The target here was a flagellar biogenesis protein from Pseudoalteromonas, possibly a single domain of it, and the binder was a nanobody of 114 residues. No one has made or tested any binder described below; the structures and the effects on binding alike are computed.

Target sequence: MDNKTELCIQQLNSQISSLEALTQLLDEELTALSSRNGDGLKDIARQKITFLNTIQKTDKDLSTFPADIFKDPDVVPLTKKVNTLLHKCKNQNEVNAKAAHLANMTVRELKEILIGTPTSTTYTEEGSVVENVGELVKNLKA

Starting nanobody: QVQLVESGGGLVQAEGSLRLSCLVSGDVDYIVAIGWYRQAPGKQREFVARILMLGSLLYADSVRGRFTISKDNSKKTLYLQMGSLQPEDTAVYYCRLLGSSDYWGQGTQVTVSS

Backbone model:
């Protein structure tokens, strides 16, 4: 059995677990929005950041495997499951954003969180974080 | 049936810039990776850059700092912004989409004159 393929499968299973946990957390968020539980929403926001950082790191690690590994018959079902879970998370996030708007409550902007950090998508070859400009603004306001 | 059509290649002087586009058409179920490869005359096809399914980017060492990969999902288009071009970047550039199947475009020629 190929060690690279086993490592890829391990990383994909870890990603699946993280996305399942994020889906559950998004369900809890919707409940907290419905009950207007502001303290619960703050705790959920912190947990969402943690899961998204883990998901982003795992995606980065997966990106370093040779592309042909993803064609392996044992790997293909796992990439399909990751894709399904990602769409589920995006759909639930859209529901939660609408619920937050209707409840007139503050919910962390999910574009930054679910799409990954802006730094990983906007200037990949610059390689460095220009520093999270949104985080700087939040620090100044607080 | 998925088709990939590259455009934007051409002749450019050294230190110049080009932007390649890859239009994705057809029914794509999902994308594991989408990216760029190139093949210079007499050489093997080599990896340039790619985007993995949750957005992670990877670049070949030879292009890091000079090339930027991006995509616009609403236009179904993958881009490669190439800067600081050198004669060694002369090649046919191919778009690749790995999803349910492995799709390649027909390529676009980039020629960098000294």
């Amino acid at each position: 059995m190929d060690n690279k393929t086993e490592l890829c499968i391990q990383q994909l299973n870890s990603q699946i677990s993280s996305l399942e946990a994020l889906t559950q957390l998004l369900d809890e968020e919707l409940t907290a929005l419905s009950s207007r539980n502001g303290d619960g929403l703050k705790d959920i926001a912190r947990q969402k950041i943690t899961f998204l950082n883990t998901i982003q790191k795992t995606d980065k690690d997966l990106s370093t495997f040779p592309a042909d590994i993803f064609k392996d018959p044992d790997v293909v079902p796992l990439t399909k499951k990751v894709n399904t879970l990602l769409h589920k998370c995006k759909n639930q996030n859209e529901v939660n954003a609408k619920a937050a708007h209707l409840a007139n409550m503050t919910v962390r902007e999910l574009k930054e969180i679910l799409i990954g950090t802006p730094t990983s998508t906007t200037y990949t070859e610059e390689g460095s974080v220009v520093e999270n400009v949104g985080e700087l603004v939040k620090n100044l306001k607080a | 049936q998925v088709q990939l059509v590259e455009s934007g290649g051409g002749l450019v002087q050294a230190e110049g810039s080009l932007r390649l586009s890859c239009l994705v058409s057809g029914d794509v179920d999902y994308i594991v990776a989408i990216g760029w490869y190139r093949q210079a005359p007499g050489k093997q096809r080599e990896f340039v850059a790619r985007i993995l399914m949750l957005g992670s980017l990877l670049y070949a060492d030879s292009v890091r700092g000079r090339f930027t990969i991006s995509k616009d999902n609403s236009k179904k288009t993958l881009y490669l912004q190439m800067g600081s071009l050198q004669p060694e970047d002369t090649a046919v550039y191919y778009c690749r989409l790995l999803g349910s199947s492995d799709y390649w475009g027909q390529g676009t020629q980039v020629t960098v004159s000294s």

Residues are numbered sequentially along each chain, not by an antibody scheme. In the starting model the nanobody lay across a largely helical surface of the target, and CDR2 did much of the work. Ser56 was the busiest residue: its side chain hydrogen-bonded to the target's Asp59 and to the backbone of Lys60, while its own backbone also bonded to Asp59. The backbones of Leu54 and Gly55 reached the same aspartate. Leu52 sat against Asp59, Leu62, Ser63 and Phe70, Met53 against Thr79 and Val82, and the Arg50 side chain bonded to the backbone of Ser63 and Phe65. From CDR1, Tyr30 lay on Lys80 and Asn83, and Val32 on Phe70 and Thr79. From CDR3, Leu98 covered Ala67 and Lys71, Arg96 paired with Asp68 despite having Lys71 nearby, and Asp102 formed a salt bridge with Lys71.

Trial 1 replaced the acid at position 29, in CDR1, with its neutral amide. With p.Asp29Asn in place, predicted binding fell a long way, and the starting design remained the running best. Residue 29 had only a marginal approach to the target's Asn83, and the asparagine had the same. The one listed loss was remote: the binder's Leu98 no longer touched Ala67. Losing the negative charge may have mattered, but the contacts do not account for so large a drop.

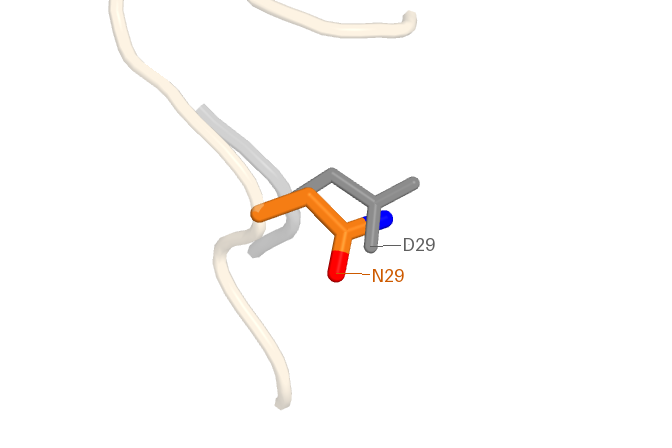
p.Asp29Asn, with the old side chain in gray and the new one in orange; target residues would be blue, but none is close enough to be drawn. The close-ups each come from a single predicted structure, whose polar contacts are dashed; a bond that most other predictions lack is treated as absent in the text.

Trial 2 turned to Ser56 in CDR2 and removed its hydroxyl. Summary line: p.Ser56Ala and predicted binding to the target. Direction: sharply downward. The change was not kept. The serine side chain had bonded to Asp59 and to the backbone of Lys60; the alanine kept only the backbone bond to Asp59 and some packing on that residue, and the whole pose shifted. The likely reason is that alanine has no polar group with which to replace the lost side-chain bonds.

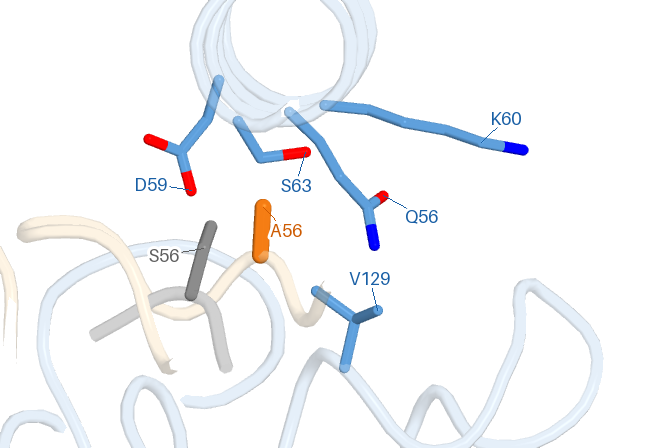
p.Ser56Ala beside the target's Gln56, Asp59, Lys60, Ser63 and Val129.

Trial 3 made two changes together, one in CDR1 and one in CDR2: p.Val32Asp/p.Leu52His. The double mutation severely compromised predicted affinity for the target, so the starting design still led. Val32 had rested on Phe70 and Thr79, and Leu52 on Asp59, Leu62, Ser63 and Phe70. The model could not place the variant reliably, so its new contacts cannot be read. Putting a charge and a polar ring where two greasy side chains had met Phe70 probably hurt, though the share owed to each is unknown.

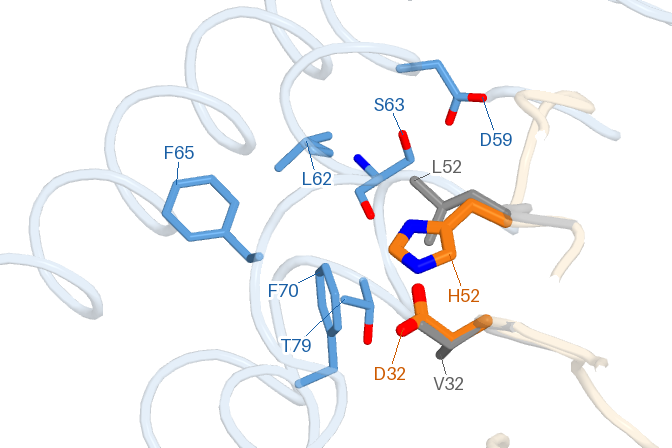
p.Val32Asp/p.Leu52His laid onto the earlier design's pose, with the target's Asp59, Leu62, Ser63, Phe65, Phe70 and Thr79.

Trial 4 paired a CDR1 change with one in CDR3, p.Tyr30Phe/p.Ser100Gly. Note: the pair was expected to weaken the complex with the target considerably, and it was set aside. Phe30 still lay on Lys80 and Asn83, just as the tyrosine had, and residue 100 had no steady contact with the target before or after. The contacts therefore do not explain the result. The missing tyrosine hydroxyl is one candidate, but this trial could not separate it from the glycine.

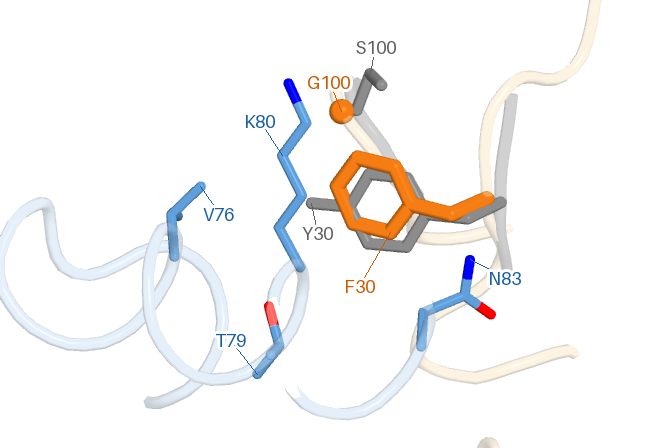
p.Tyr30Phe/p.Ser100Gly near the target's Val76, Thr79, Lys80 and Asn83.

Trial 5 returned to position 56 with a longer, acidic side chain. In silico, p.Ser56Glu should markedly lower affinity for the target, and the running best stood. The serine had been bonded to Asp59 and to the backbone of Lys60; with glutamate there, no trustworthy placement emerged. A plausible reason is repulsion, since the change set a second negative charge next to Asp59.

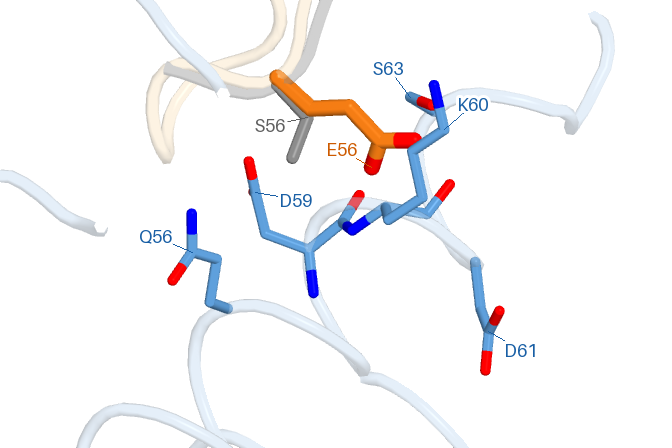
p.Ser56Glu laid onto the earlier design's pose, with the target's Gln56, Asp59, Lys60, Asp61 and Ser63.

Trial 6 exchanged the methionine at position 53, in CDR2, for an aromatic residue. With p.Met53Tyr in place, predicted binding dropped heavily, and the change was not carried forward. Met53 had nestled against Thr79 and Val82 of the target. The tyrosine's position could not be modelled with confidence, so there are no new contacts to compare. Perhaps the bulkier, more rigid ring was hard to fit where a flexible methionine had been.

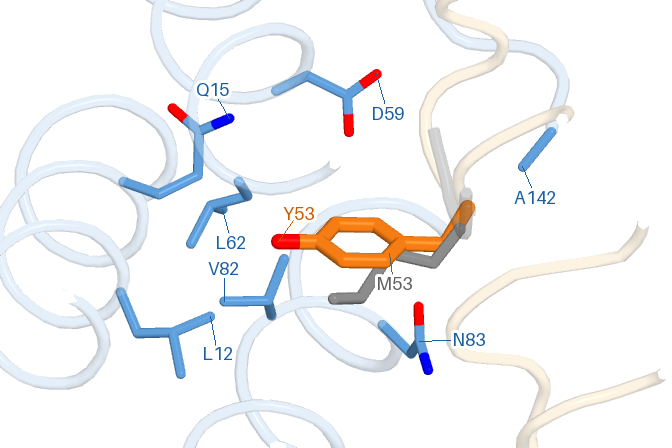
p.Met53Tyr with the target's Leu12, Gln15, Asp59, Leu62, Val82, Asn83 and Ala142.

Trial 7 put a side chain on Gly55, the CDR2 residue whose backbone had bonded to Asp59. Summary line: p.Gly55His and predicted binding to the target. Direction: steeply downward. The starting design was retained. The backbone bond disappeared, and the histidine made only glancing approaches to Asp59, Ile113 and Gly116. Leu98 also lost its contact with Ala67. It seems likely that glycine's small size had let the loop come close, and that the added bulk interfered.

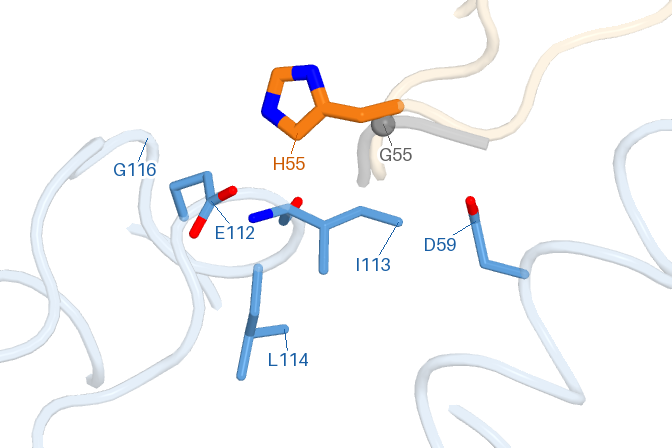
p.Gly55His near the target's Asp59, Glu112, Ile113, Leu114 and Gly116.

Trial 8 introduced two aromatic residues at once, one in CDR1 and one in CDR2: p.Ala33Phe/p.Leu58Tyr. The double mutation boosted predicted affinity for the target, and it became the new running best. Ala33 had made no steady contact, whereas Phe33 packed on Ala67 and Phe70. Leu58 had only skirted Ser63 and Thr64, whereas Tyr58 packed on both. Leu98 moved from Ala67 to Phe70, and the salt bridge between Arg96 and Asp68 was lost. The larger aromatic surfaces probably outweighed that loss, but the gain cannot be divided between the two changes.

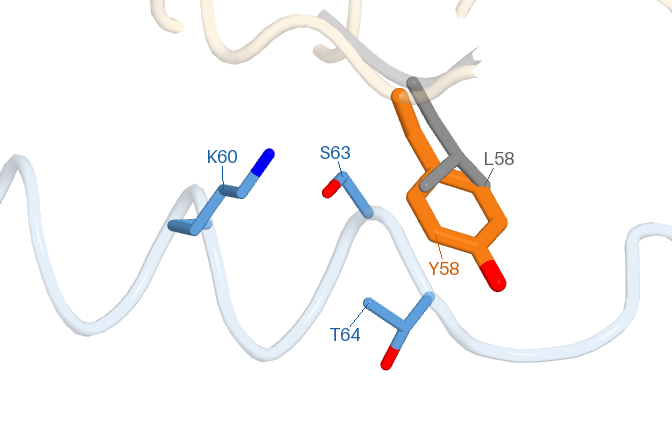
p.Leu58Tyr, one of the trial's two changes, with the target's Lys60, Ser63 and Thr64.

Trial 9, starting from that improved design, enlarged the new aromatic at position 33. Note: p.Phe33Trp was expected to weaken the complex with the target, and phenylalanine was kept. On paper the tryptophan did more, packing on Ala67 and Phe70 as before and adding a hydrogen bond to the backbone of Ala67. Yet the pose shifted. Arg96 regained its salt bridge with Asp68, but Asp102 came near that same acid, an unfavorable pairing of like charges. The extra bulk may have forced the shift.

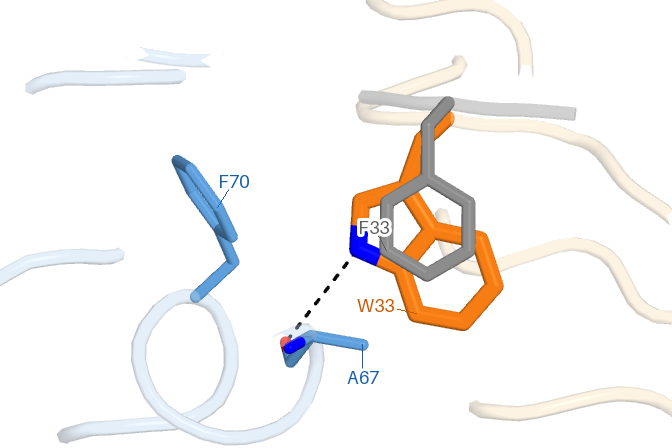
p.Phe33Trp against the target's Ala67 and Phe70.

Trial 10 combined two CDR2 changes, p.Leu54Trp/p.Ser56Ala. In silico, the pair should greatly lower affinity for the target, so neither was adopted. Trp54 still packed on Asp59 and Leu86 but lost the backbone bond to Asp59. Ala56 kept only packing on Asp59. Elsewhere Val32 let go of Thr79, Phe33 of Phe70 and Leu52 of Asp59. Loss of the serine hydroxyl fits the large drop seen for p.Ser56Ala alone in the starting design; what the tryptophan contributed remains open.

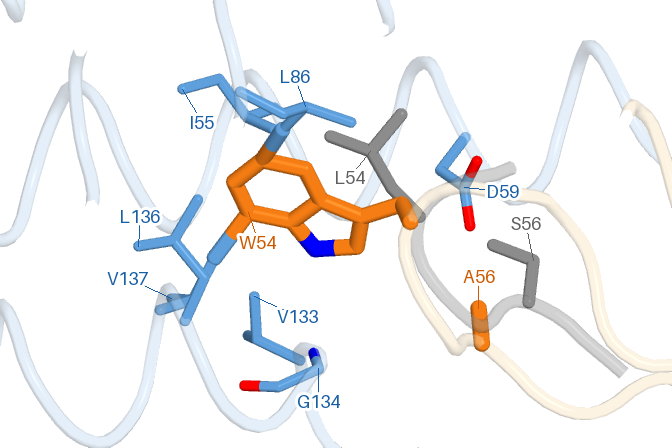
p.Leu54Trp/p.Ser56Ala with the target's Ile55, Asp59, Leu86, Val133, Gly134, Leu136 and Val137.

Trial 11 swapped Leu52 in CDR2 for its branched isomer. With p.Leu52Ile in place, predicted binding stayed level, and the running best kept its leucine. The isoleucine touched the same four target residues, Asp59, Leu62, Ser63 and Phe70. The only listed loss was packing between the binder's Asp102 and Lys71. Similar size and greasiness probably explain the near-equivalence.

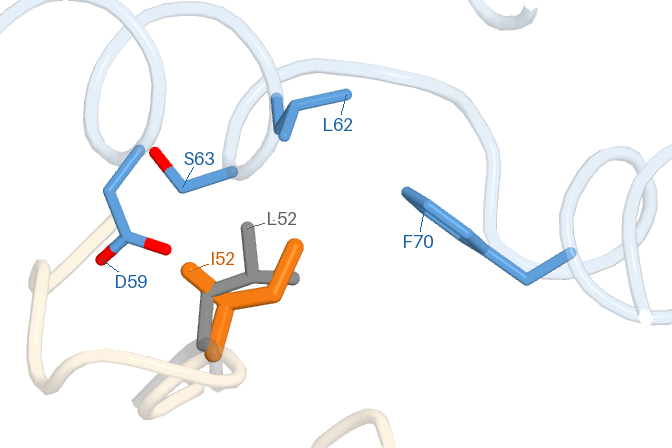
p.Leu52Ile with the target's Asp59, Leu62, Ser63 and Phe70.

Trial 12 tested the tyrosine-to-phenylalanine change in CDR1 by itself, now in the improved design. Summary line: p.Tyr30Phe and predicted binding to the target. Direction: strongly downward. Tyrosine stayed. Phe30 again packed on Lys80 and Asn83, but the pose shifted. The two side chains differ only by a hydroxyl, so its loss is the likely cause, even though the contacts compared here do not show what it was doing.

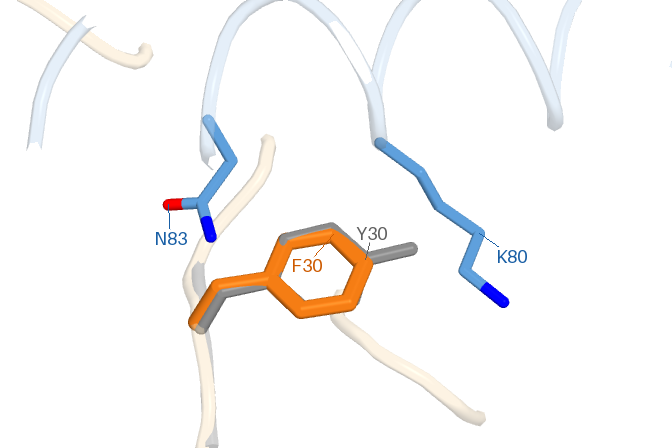
p.Tyr30Phe, with the old binder laid onto the new pose, and the target's Lys80 and Asn83.

Trial 13 placed a large aromatic side chain at Gly55. The p.Gly55Tyr mutation compromised predicted affinity for the target, and glycine was retained. The residue gave up its backbone bond to Asp59 and gained a hydrogen bond to Lys90. That exchange apparently did not pay, perhaps because, as with histidine, any sizable side chain disturbs this close approach.

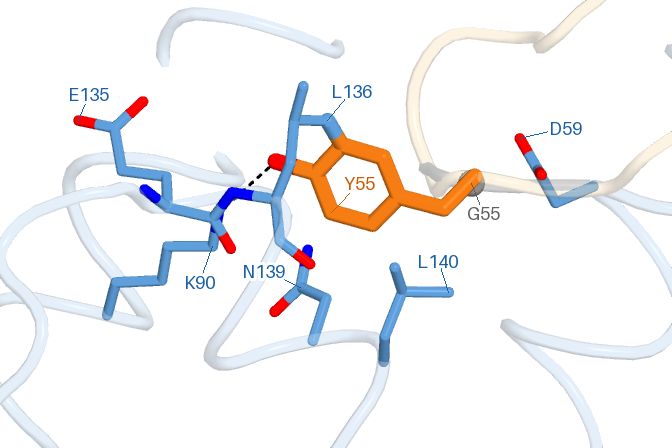
p.Gly55Tyr with the target's Asp59, Lys90, Glu135, Leu136, Asn139 and Leu140.

Trial 14 gave position 52 an aromatic ring. Note: p.Leu52Phe was expected to strengthen the complex with the target, and it entered the running best alongside Phe33 and Tyr58. Phe52 kept Leu62, Ser63 and Phe70 while giving up Asp59. Nearby, Met53 gained Asn83 and Phe33 lost Phe70. A broader aromatic surface facing Leu62 and Phe70 is a reasonable explanation.

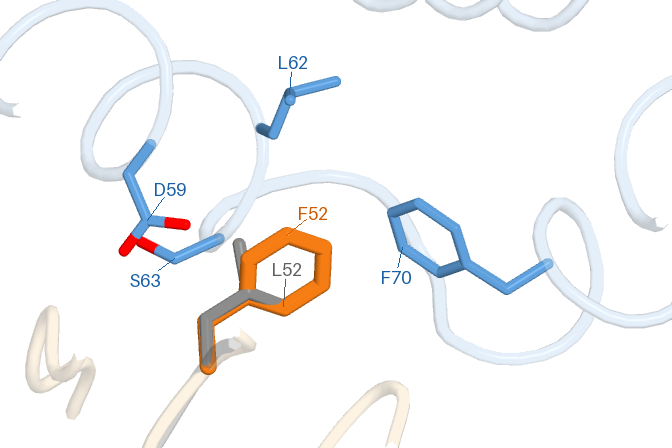
p.Leu52Phe, with the old binder laid onto the new pose, and the target's Asp59, Leu62, Ser63 and Phe70.

Trial 15 changed Val28 in CDR1 and reversed the previous substitution in CDR2: p.Val28Tyr/p.Phe52Leu. In silico, the pair should lower affinity for the target, and Val28 and Phe52 were kept. Residue 28 had no steady contact either way. Leu52 recovered Asp59, and Phe33 recovered Phe70, but Asp29 lost backbone bonds to Asn83 and His87, and Tyr30 lost a hydrogen bond to Thr79. Losing the ring at position 52 may have contributed, though the effect of Tyr28 was not isolated.

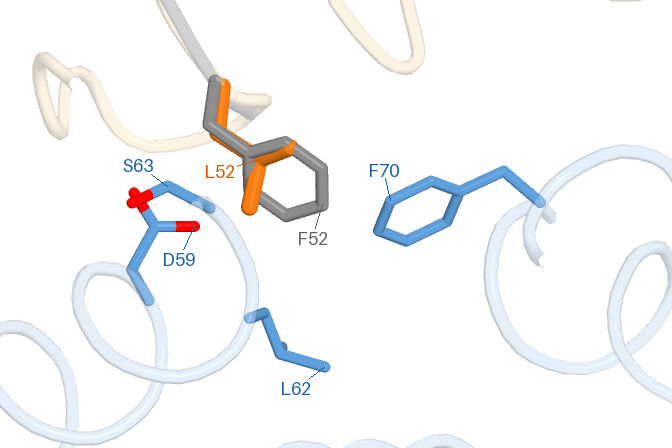
p.Phe52Leu, one of the trial's two changes, with the target's Asp59, Leu62, Ser63 and Phe70.

Trial 16 made two conservative changes in CDR1, p.Val28Ile/p.Ile31Val. With both in place, predicted binding held level, and the running best was left as it was. Residue 28 still had no steady contact, and residue 31 remained at the fringe of Asn83. Small exchanges among greasy side chains at the edge of the interface would be expected to matter little.

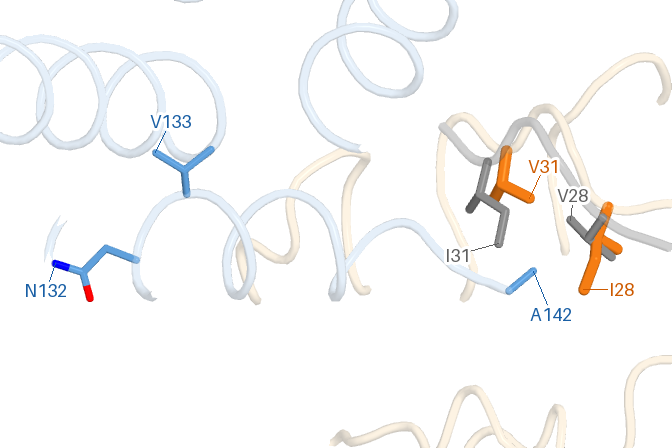
p.Val28Ile/p.Ile31Val near the target's Asn132, Val133 and Ala142.

The best design overall was therefore the one from trial 14, which carried p.Ala33Phe/p.Leu52Phe/p.Leu58Tyr. It was predicted to bind far better than the starting nanobody, and its modelled interface was a confident one.

Final nanobody: QVQLVESGGGLVQAEGSLRLSCLVSGDVDYIVFIGWYRQAPGKQREFVARIFMLGSLYYADSVRGRFTISKDNSKKTLYLQMGSLQPEDTAVYYCRLLGSSDYWGQGTQVTVSS

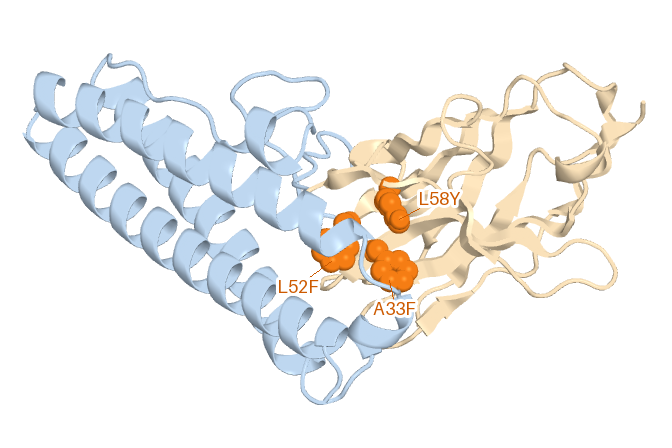
The whole final complex, with the target in pale blue, the binder in pale orange and the side chains that differ from the start as orange spheres.

Taken together, the predictions favor a binder that offers this target a greasy, partly aromatic center with precise polar contacts around it. At position 52, facing Leu62, Ser63 and Phe70, they favor phenylalanine, with leucine and isoleucine close to each other behind it. Phenylalanine at 33 and tyrosine at 58 were favored as a pair, and tryptophan at 33 was a step too large. Met53 is best left alone, at least in preference to tyrosine.

Around that center, position 56 needs a small side chain that can hydrogen-bond to Asp59 and the backbone of Lys60: alanine lacks the polar group, and glutamate adds an unwelcome negative charge. Position 55 should stay glycine, and position 30 should keep its tyrosine, hydroxyl included. Asp29 also appears worth keeping, for reasons the contacts leave unclear.

Some lessons are looser. Polar or charged replacements at 32 and 52 are best avoided, though they were tried only together. Tryptophan at 54 was seen only alongside a harmful partner. Positions 28 and 31 tolerated small greasy swaps and offered no gain. Arg50, Arg96, Leu98 and Asp102 were never varied, so their importance is inferred from the modelled contacts alone.